The target is the phage replisome organizer protein from Lactococcus lactis.

Target sequence: MRGDKRREEERREDKKREEETENLFDNYFQIFSEFTKGIKPQPRIDAMHEFAELSPEQRSEAITGAKNYILWYQNSGNDIKFSKNAAVFLKDMIFIDYQEIPEEQSGYDPELGF

Starting binder sequence: QPPYPGFSLEELKKISAIYAKRGAKKLEENLGKGKFEKIKDKIDENFLDYLKDFEEAYKKGKPFNIRKNIKKMLKKALQ

In silico complex, binder last:
Amino acid sequence: MRGDKRREEERREDKKREEETENLFDNYFQIFSEFTKGIKPQPRIDAMHEFAELSPEQRSEAITGAKNYILWYQNSGNDIKFSKNAAVFLKDMIFIDYQEIPEEQSGYDPELGF
Amino acid sequence: QPPYPGFSLEELKKISAIYAKRGAKKLEENLGKGKFEKIKDKIDENFLDYLKDFEEAYKKGKPFNIRKNIKKMLKKALQ
Repeated sequence: MRGDKRREEERREDKKREEETENLFDNYFQIFSEFTKGIKPQPRIDAMHEFAELSPEQRSEAITGAKNYILWYQNSGNDIKFSKNAAVFLKDMIFIDYQEIPEEQSGYDPELGF
Repeated sequence: QPPYPGFSLEELKKISAIYAKRGAKKLEENLGKGKFEKIKDKIDENFLDYLKDFEEAYKKGKPFNIRKNIKKMLKKALQ
């Protein structure tokens, strides 16, 4: 009786953690898939495997980093097809460098002086 | 070009204000305080116009480059 209640609680907590990870991954992946929609596909399976290898803290950092990376990339004027994809972004730990709102990246304007 | 995925409208307004403050500070450094004070109110007016344009584009799902439009907003105060 007591052992069965503890195993049931552990299964509920494990299922809850799995659902939270899947929801976080769906959030992460949607950011990249919306960014490149109609331009290039995103490698969902490879990204899912990389995301699952991250710690819980790193998964949160990956989402923040994805938002900031894409904000930076869209403002750079570079061709979207050359952006890092969702799997490479995780594998190369690129999100570490994108935890803060990106600095100004637009080209120099001689009238403004920056 | 898609909107800025993962950000809410309120978050993007805050980001816009951050970029506007950074740009205004750089412009003050370049012009000097005297010249900057002459255009400061115009910058404030232009930023409100920027926010109206941004909010319209966001709601319609139209492309809007924040950094280019912040620079354009500041540049109008020099004209």

All structures and binding effects described here are computed predictions, and none has been measured.

What does the mutation P3L do in the binder's N-terminal loop?

Result: It is predicted to improve binding. Proline and leucine both only graze target Gln74, so direct contacts do not explain the gain. Binder Pro2 newly rests against target Glu34, which may reflect a shift in the loop. This variant becomes the template, the best design so far, on which further mutations are made.

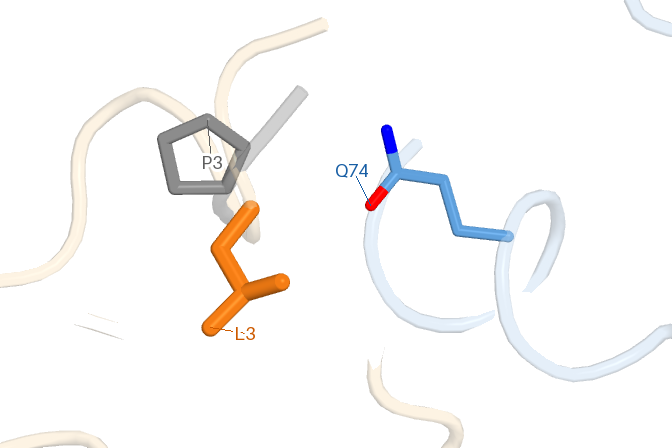
P3L beside target Gln74, with the old side chain in gray, the new one in orange and the target in blue. Here and below, any dashes link polar atoms that lie close in one sampled model; the text goes by what most predictions agree on, which may be fewer bonds.

What happens with G23S, in the binder's first helix?

Result: The mutation is predicted to be neutral. Gly23 hardly reaches target Phe114, whereas serine lies against that ring and hydrogen-bonds to target Glu104. Losses elsewhere, including a hydrogen bond from binder Gln1 to the backbone of target Lys37, may offset these gains. The template is unchanged.

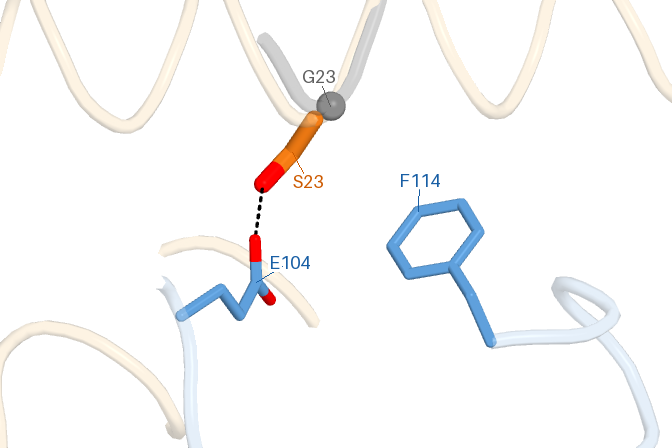
G23S with target Glu104 and Phe114.

How does N30V, farther along the same helix, affect binding?

Result: It is predicted to be deleterious. Asn30 hydrogen-bonds to the backbone of target Leu112 and Gly113. Valine still touches Gly113, but its side chain cannot form those bonds, a plausible reason for the decline. The template stays as it is.

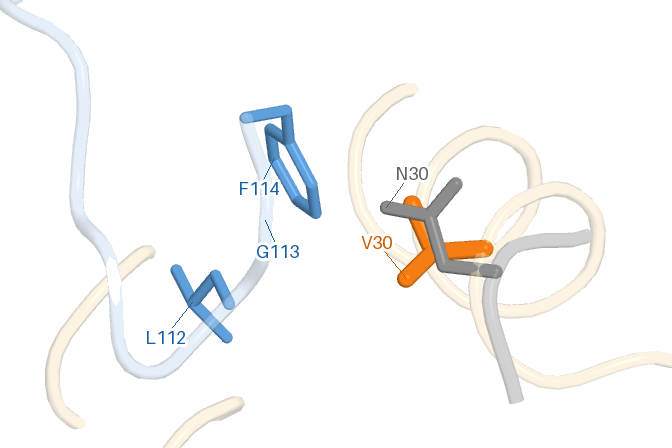
N30V near target Leu112, Gly113 and Phe114.

What if G23S and N30V are combined with R67M, in the third helix?

Result: The combination is computed to be favorable, and all three mutations enter the template. Binder Ser23 meets target Phe114, and Val30 meets target Gly113. Met67 gives up arginine's salt bridge to target Glu104 and its hydrogen bonds to the target backbone, but stays against Asn75 and Glu104 and adds a backbone hydrogen bond to Asn75. Binder Arg22 takes over the salt bridge. Neither G23S nor N30V helps alone, but R67M is not tested separately, so the gain may depend on the combination.

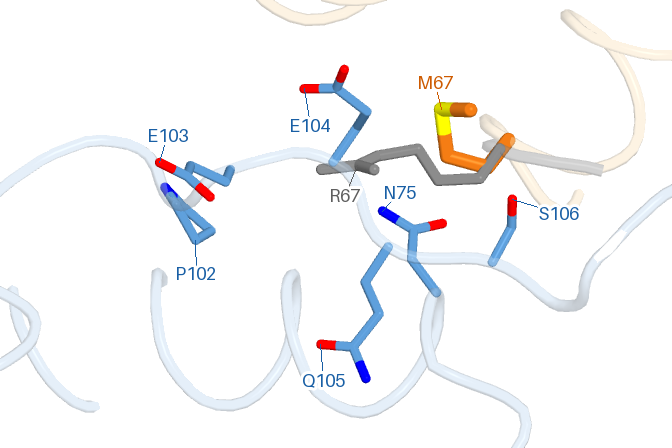
R67M with target Asn75 and the stretch from Pro102 to Ser106.

What is the effect of Y4I, in the N-terminal loop?

Result: Y4I is predicted to impair binding and is not kept. Tyr4 lies across Leu71 and Gln74 of a target helix and hydrogen-bonds to its Asn75. Isoleucine retains only the Leu71 contact, and binder Met67 also loses hold of Asn75. The shorter, branched side chain seems unable to span this surface.

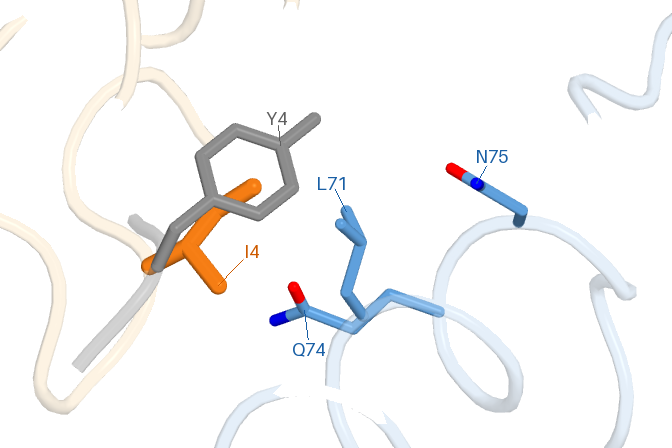
Y4I facing target Leu71, Gln74 and Asn75.

What does L3P do, restoring the binder's original proline?

Result: This reversal is predicted to be neutral, so the template keeps Leu3. Where leucine only brushes target Gln74, Pro3 makes a backbone hydrogen bond to it, while binder Asn65 loses its own bond to that residue. Leucine's earlier advantage over proline appears to depend on the rest of the binder.

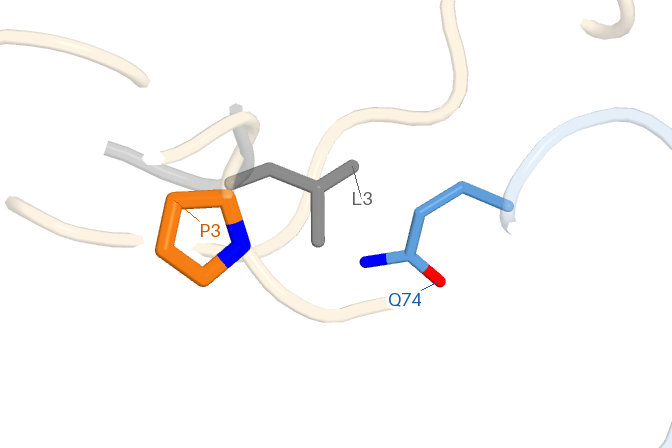
L3P next to target Gln74.

How does the variant with P5Y, in the same loop, fare?

Result: The mutation is predicted to diminish binding and is set aside. Pro5 nestles among target Ile31, Glu34, Phe35 and Ile70, a mostly hydrophobic patch. Tyrosine keeps the first two contacts and hydrogen-bonds to target Gln30, but loses Phe35 and Ile70. The compact proline ring probably fits where a large aromatic group cannot.

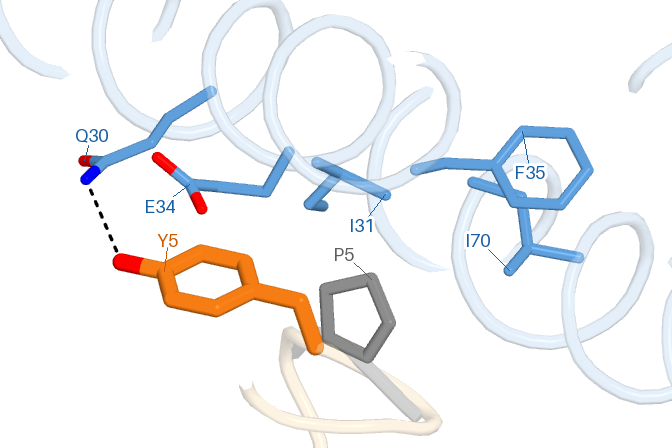
P5Y among target Gln30, Ile31, Glu34, Phe35 and Ile70.

What follows from adding a methyl group at the next loop position, with G6A?

Result: The change is computed to be unfavorable, and Gly6 stays. Alanine preserves the backbone hydrogen bond to target Lys67 and adds contact with that residue and target Ile31. However, binder Pro5 loses Ile31, and binder Asn65 and Met67 lose hydrogen bonds. Even a methyl group may crowd the loop or restrict a backbone shape that glycine allows.

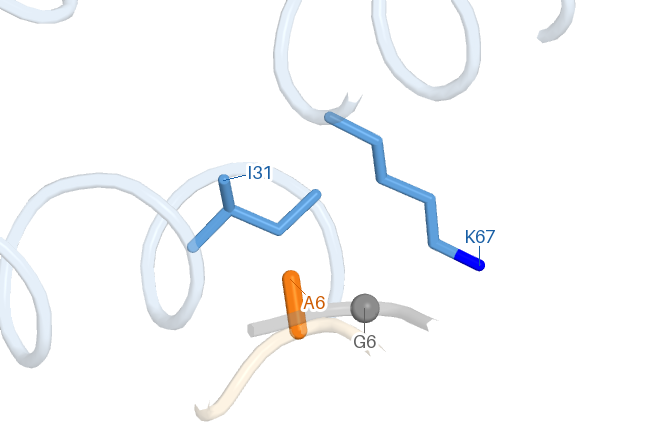
G6A with target Ile31 and Lys67.

What happens when Y4F in the loop accompanies I15V and Y19H in the first helix?

Result: Together they are predicted to be strongly deleterious, and none is kept. Phe4 still touches target Leu71 and Gln74 but lacks the hydroxyl to bond with Asn75. Val15, like isoleucine, contacts target Leu71 and Ile101. Tyr19 lies along target Ile101, Glu103 and Glu104 and hydrogen-bonds to the Pro102 backbone, whereas histidine scarcely reaches this loop. Binder Arg22 also trades its salt bridge for bonds to the target backbone. Position 19 changes most visibly of the three, but no single mutation can be assigned the loss.

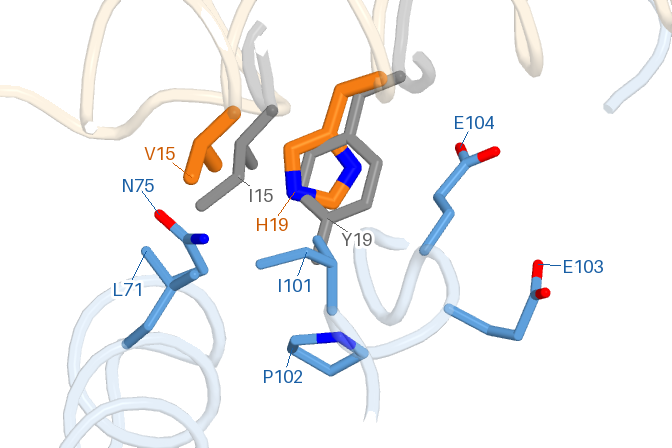
Y19H and I15V with target Leu71, Asn75 and Ile101 through Glu104.

How does F7Q, in the N-terminal loop, compare with the template?

Result: It is predicted to impair binding, so Phe7 remains. The phenyl ring touches target Lys67, Asn68, Leu71 and Ile101, while glutamine reaches only Lys67. Losing hydrophobic contact with the leucine and isoleucine is a likely cost.

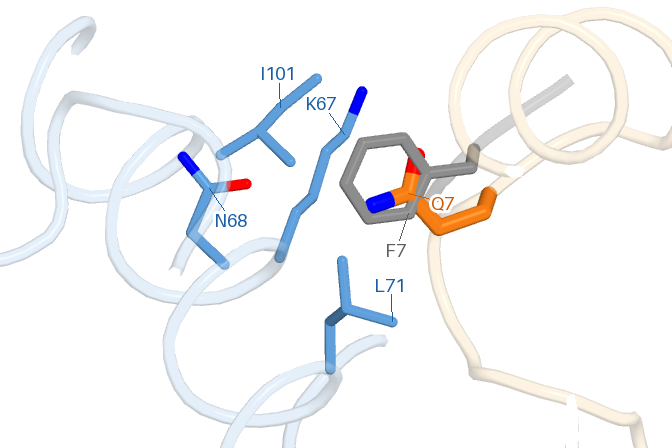
F7Q near target Lys67, Asn68, Leu71 and Ile101.

What does I70L do in the binder's third helix?

Result: This mutation is predicted to boost binding greatly, and it joins the template. Neither side chain makes steady contact with the target, so the effect appears indirect. Binder Tyr4 gains close contact with target Asn75, and binder Leu74 with target Leu112. Moving the side chain's branch point may adjust how the binder's helices sit together, though the contacts do not establish this.

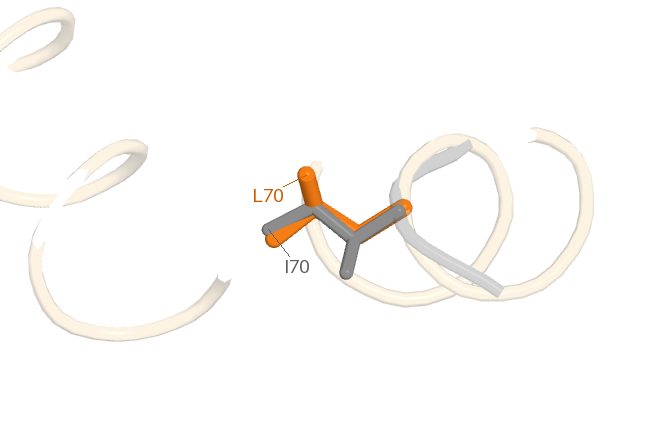
I70L, with no target residue near enough to be drawn.

What comes of shortening an acidic side chain in the first helix, with E11D?

Result: E11D is computed to be highly unfavorable and is dropped. Glu11 makes only glancing contact with target Lys67 in the template, and aspartate has no steady partner. Binder Leu3 also loses its hold on target Gln74, and Tyr4 fits less closely against target Asn75. The small direct loss hardly explains so large an effect, which may instead involve the nearby binder loop.

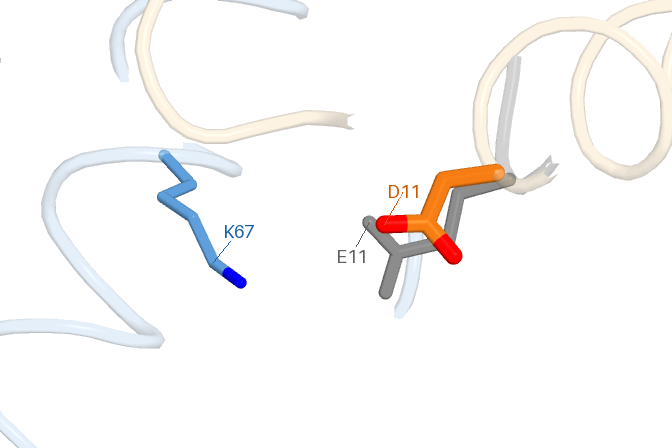
E11D with target Lys67.

How does K75L, near the end of the third helix, affect the design?

Result: It is predicted to diminish binding, and the template retains Lys75. The lysine forms salt bridges with target Asp109 and Glu111 while resting against Leu112. Leucine keeps only a faint contact with Leu112, suggesting that this acidic loop favors a long, positively charged partner.

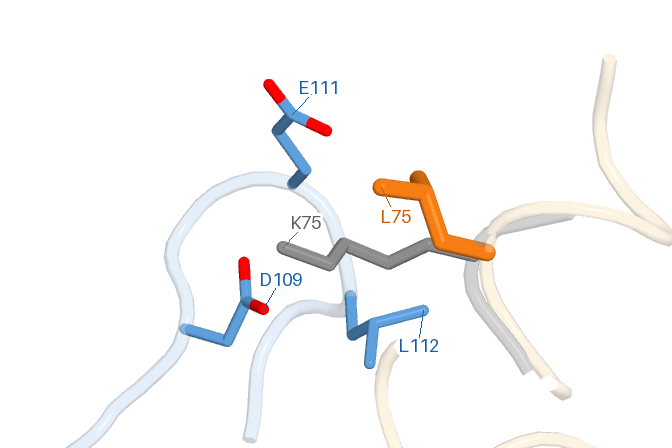
K75L opposite target Asp109, Glu111 and Leu112.

What is the joint effect of R22I in the first helix and M67F and K72E in the third?

Result: The set is predicted to be deleterious and is not carried forward. Ile22 loses arginine's salt bridge to target Glu104. Phe67 still touches target Asn75 and Glu104, but exchanges Ser106 for Gln105 and lacks the backbone hydrogen bond to Asn75. Lys72 has no steady target contact, while Glu72 brings a negative charge close to target Asp109. Poorer charge matching is a reasonable explanation, although the individual effects cannot be separated.

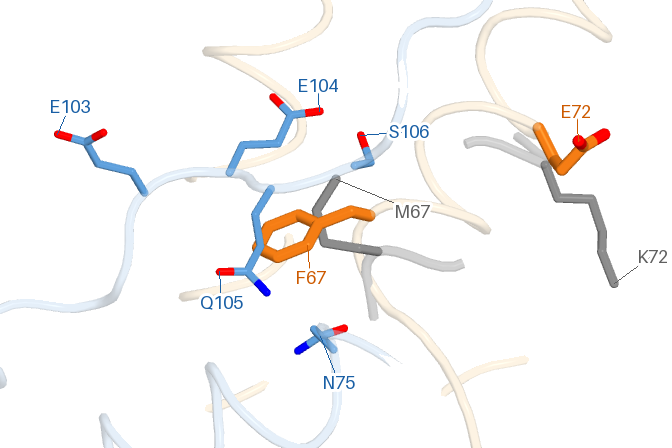
M67F and K72E with target Asn75 and Glu103 through Ser106.

What happens when F7K places a lysine in the N-terminal loop?

Result: The mutation is predicted to impair binding severely and is left out. Like Phe7, lysine contacts target Lys67 and Leu71, and it adds a hydrogen bond to Asn68. Yet it puts a positive charge beside target Lys67, and binder Leu3 loses its grip on target Gln74. Taken with F7Q, this suggests that the site prefers a hydrophobic ring to a flexible polar chain.

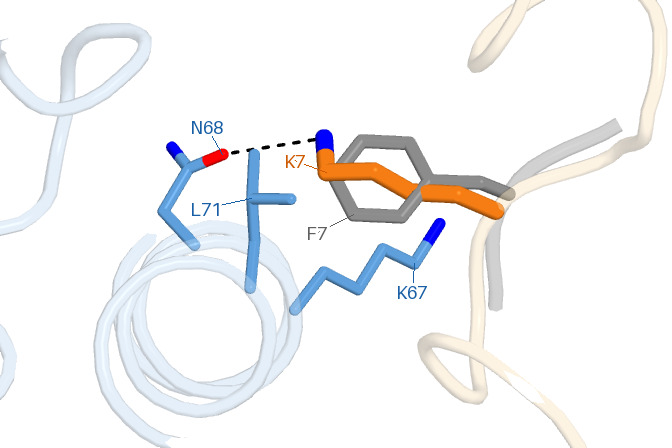
F7K beside target Lys67, Asn68 and Leu71.

How does L3S, in the same loop, fare?

Result: It is predicted to diminish binding sharply, so Leu3 stays. In this template, leucine leans on target Gln74 and makes a backbone hydrogen bond to it, whereas serine only skims it. Binder Met67 also loses its bond to target Asn75. Since proline is tolerated in an earlier template, a nonpolar residue may help position the loop in a way serine does not.

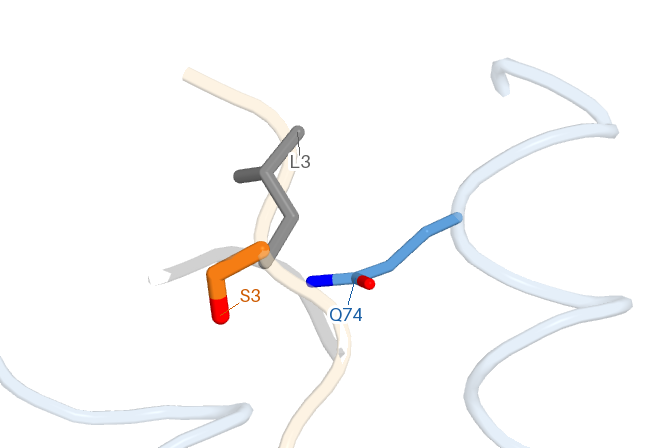
L3S alongside target Gln74.

What does N65T do in the loop leading into the third helix?

Result: N65T is computed to be strongly unfavorable and is not adopted. Asn65 hydrogen-bonds to the backbone of target Gln74. The shorter, branched threonine might disrupt that bond, but the variant cannot be placed reliably on the target, so its contacts and the cause remain uncertain.

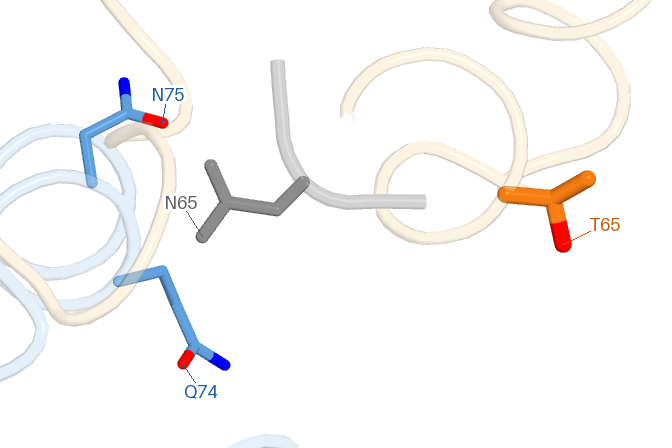
N65T, laid onto the template's pose, near target Gln74 and Asn75.

The best design overall is the template carrying P3L, G23S, N30V, R67M and I70L. It is predicted to bind far better than the starting binder, and its interface is modelled with confidence.

Final binder sequence: QPLYPGFSLEELKKISAIYAKRSAKKLEEVLGKGKFEKIKDKIDENFLDYLKDFEEAYKKGKPFNIMKNLKKMLKKALQ

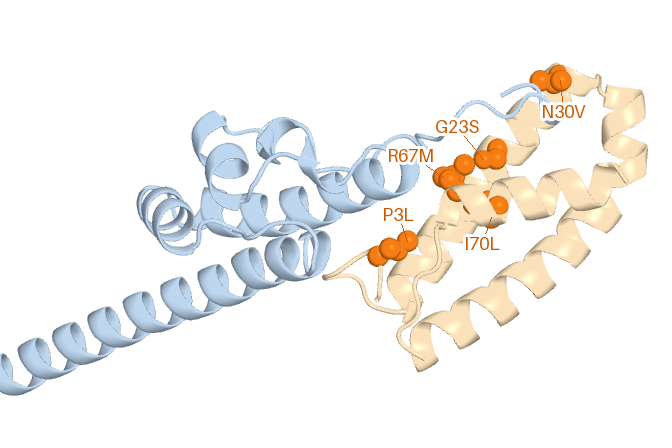
The whole final complex, with the target in pale blue, the binder in pale orange and the side chains that differ from the start as orange spheres.

Against the target's helices, the predictions favor a closely fitted binder loop: leucine at position 3, a tyrosine at 4 that reaches target Asn75, a compact proline at 5, glycine at 6 and a hydrophobic ring at 7. Binder Asn65 and Met67 add hydrogen bonds to target Gln74 and Asn75. Glutamate is preferred to aspartate at binder position 11, and leucine to isoleucine at 70, although these positions make little or no direct contact.

Along the target's acidic C-terminal stretch, the predictions favor positive charge mixed with hydrophobic contact. Binder Arg22 and Lys26 pair with target Glu104, binder Lys75 pairs with target Asp109 and Glu111, and binder Lys71 hydrogen-bonds to target Ser106 and the target backbone. Binder Ile15 and Tyr19 cover target Ile101, while binder Ser23, Leu27, Val30 and Leu74 line target Leu112 through Phe114. Within this group, only Lys75 is supported by a single mutation; the others rest on combined changes or modelled contacts.

The predictions argue against adding bulk at binder positions 5 and 6, placing serine at 3, isoleucine at 4, polar chains at 7 or threonine at 65, and removing the salt bridges to the acidic stretch. They also give little reward for a new hydrogen bond that comes at the expense of existing hydrophobic fit.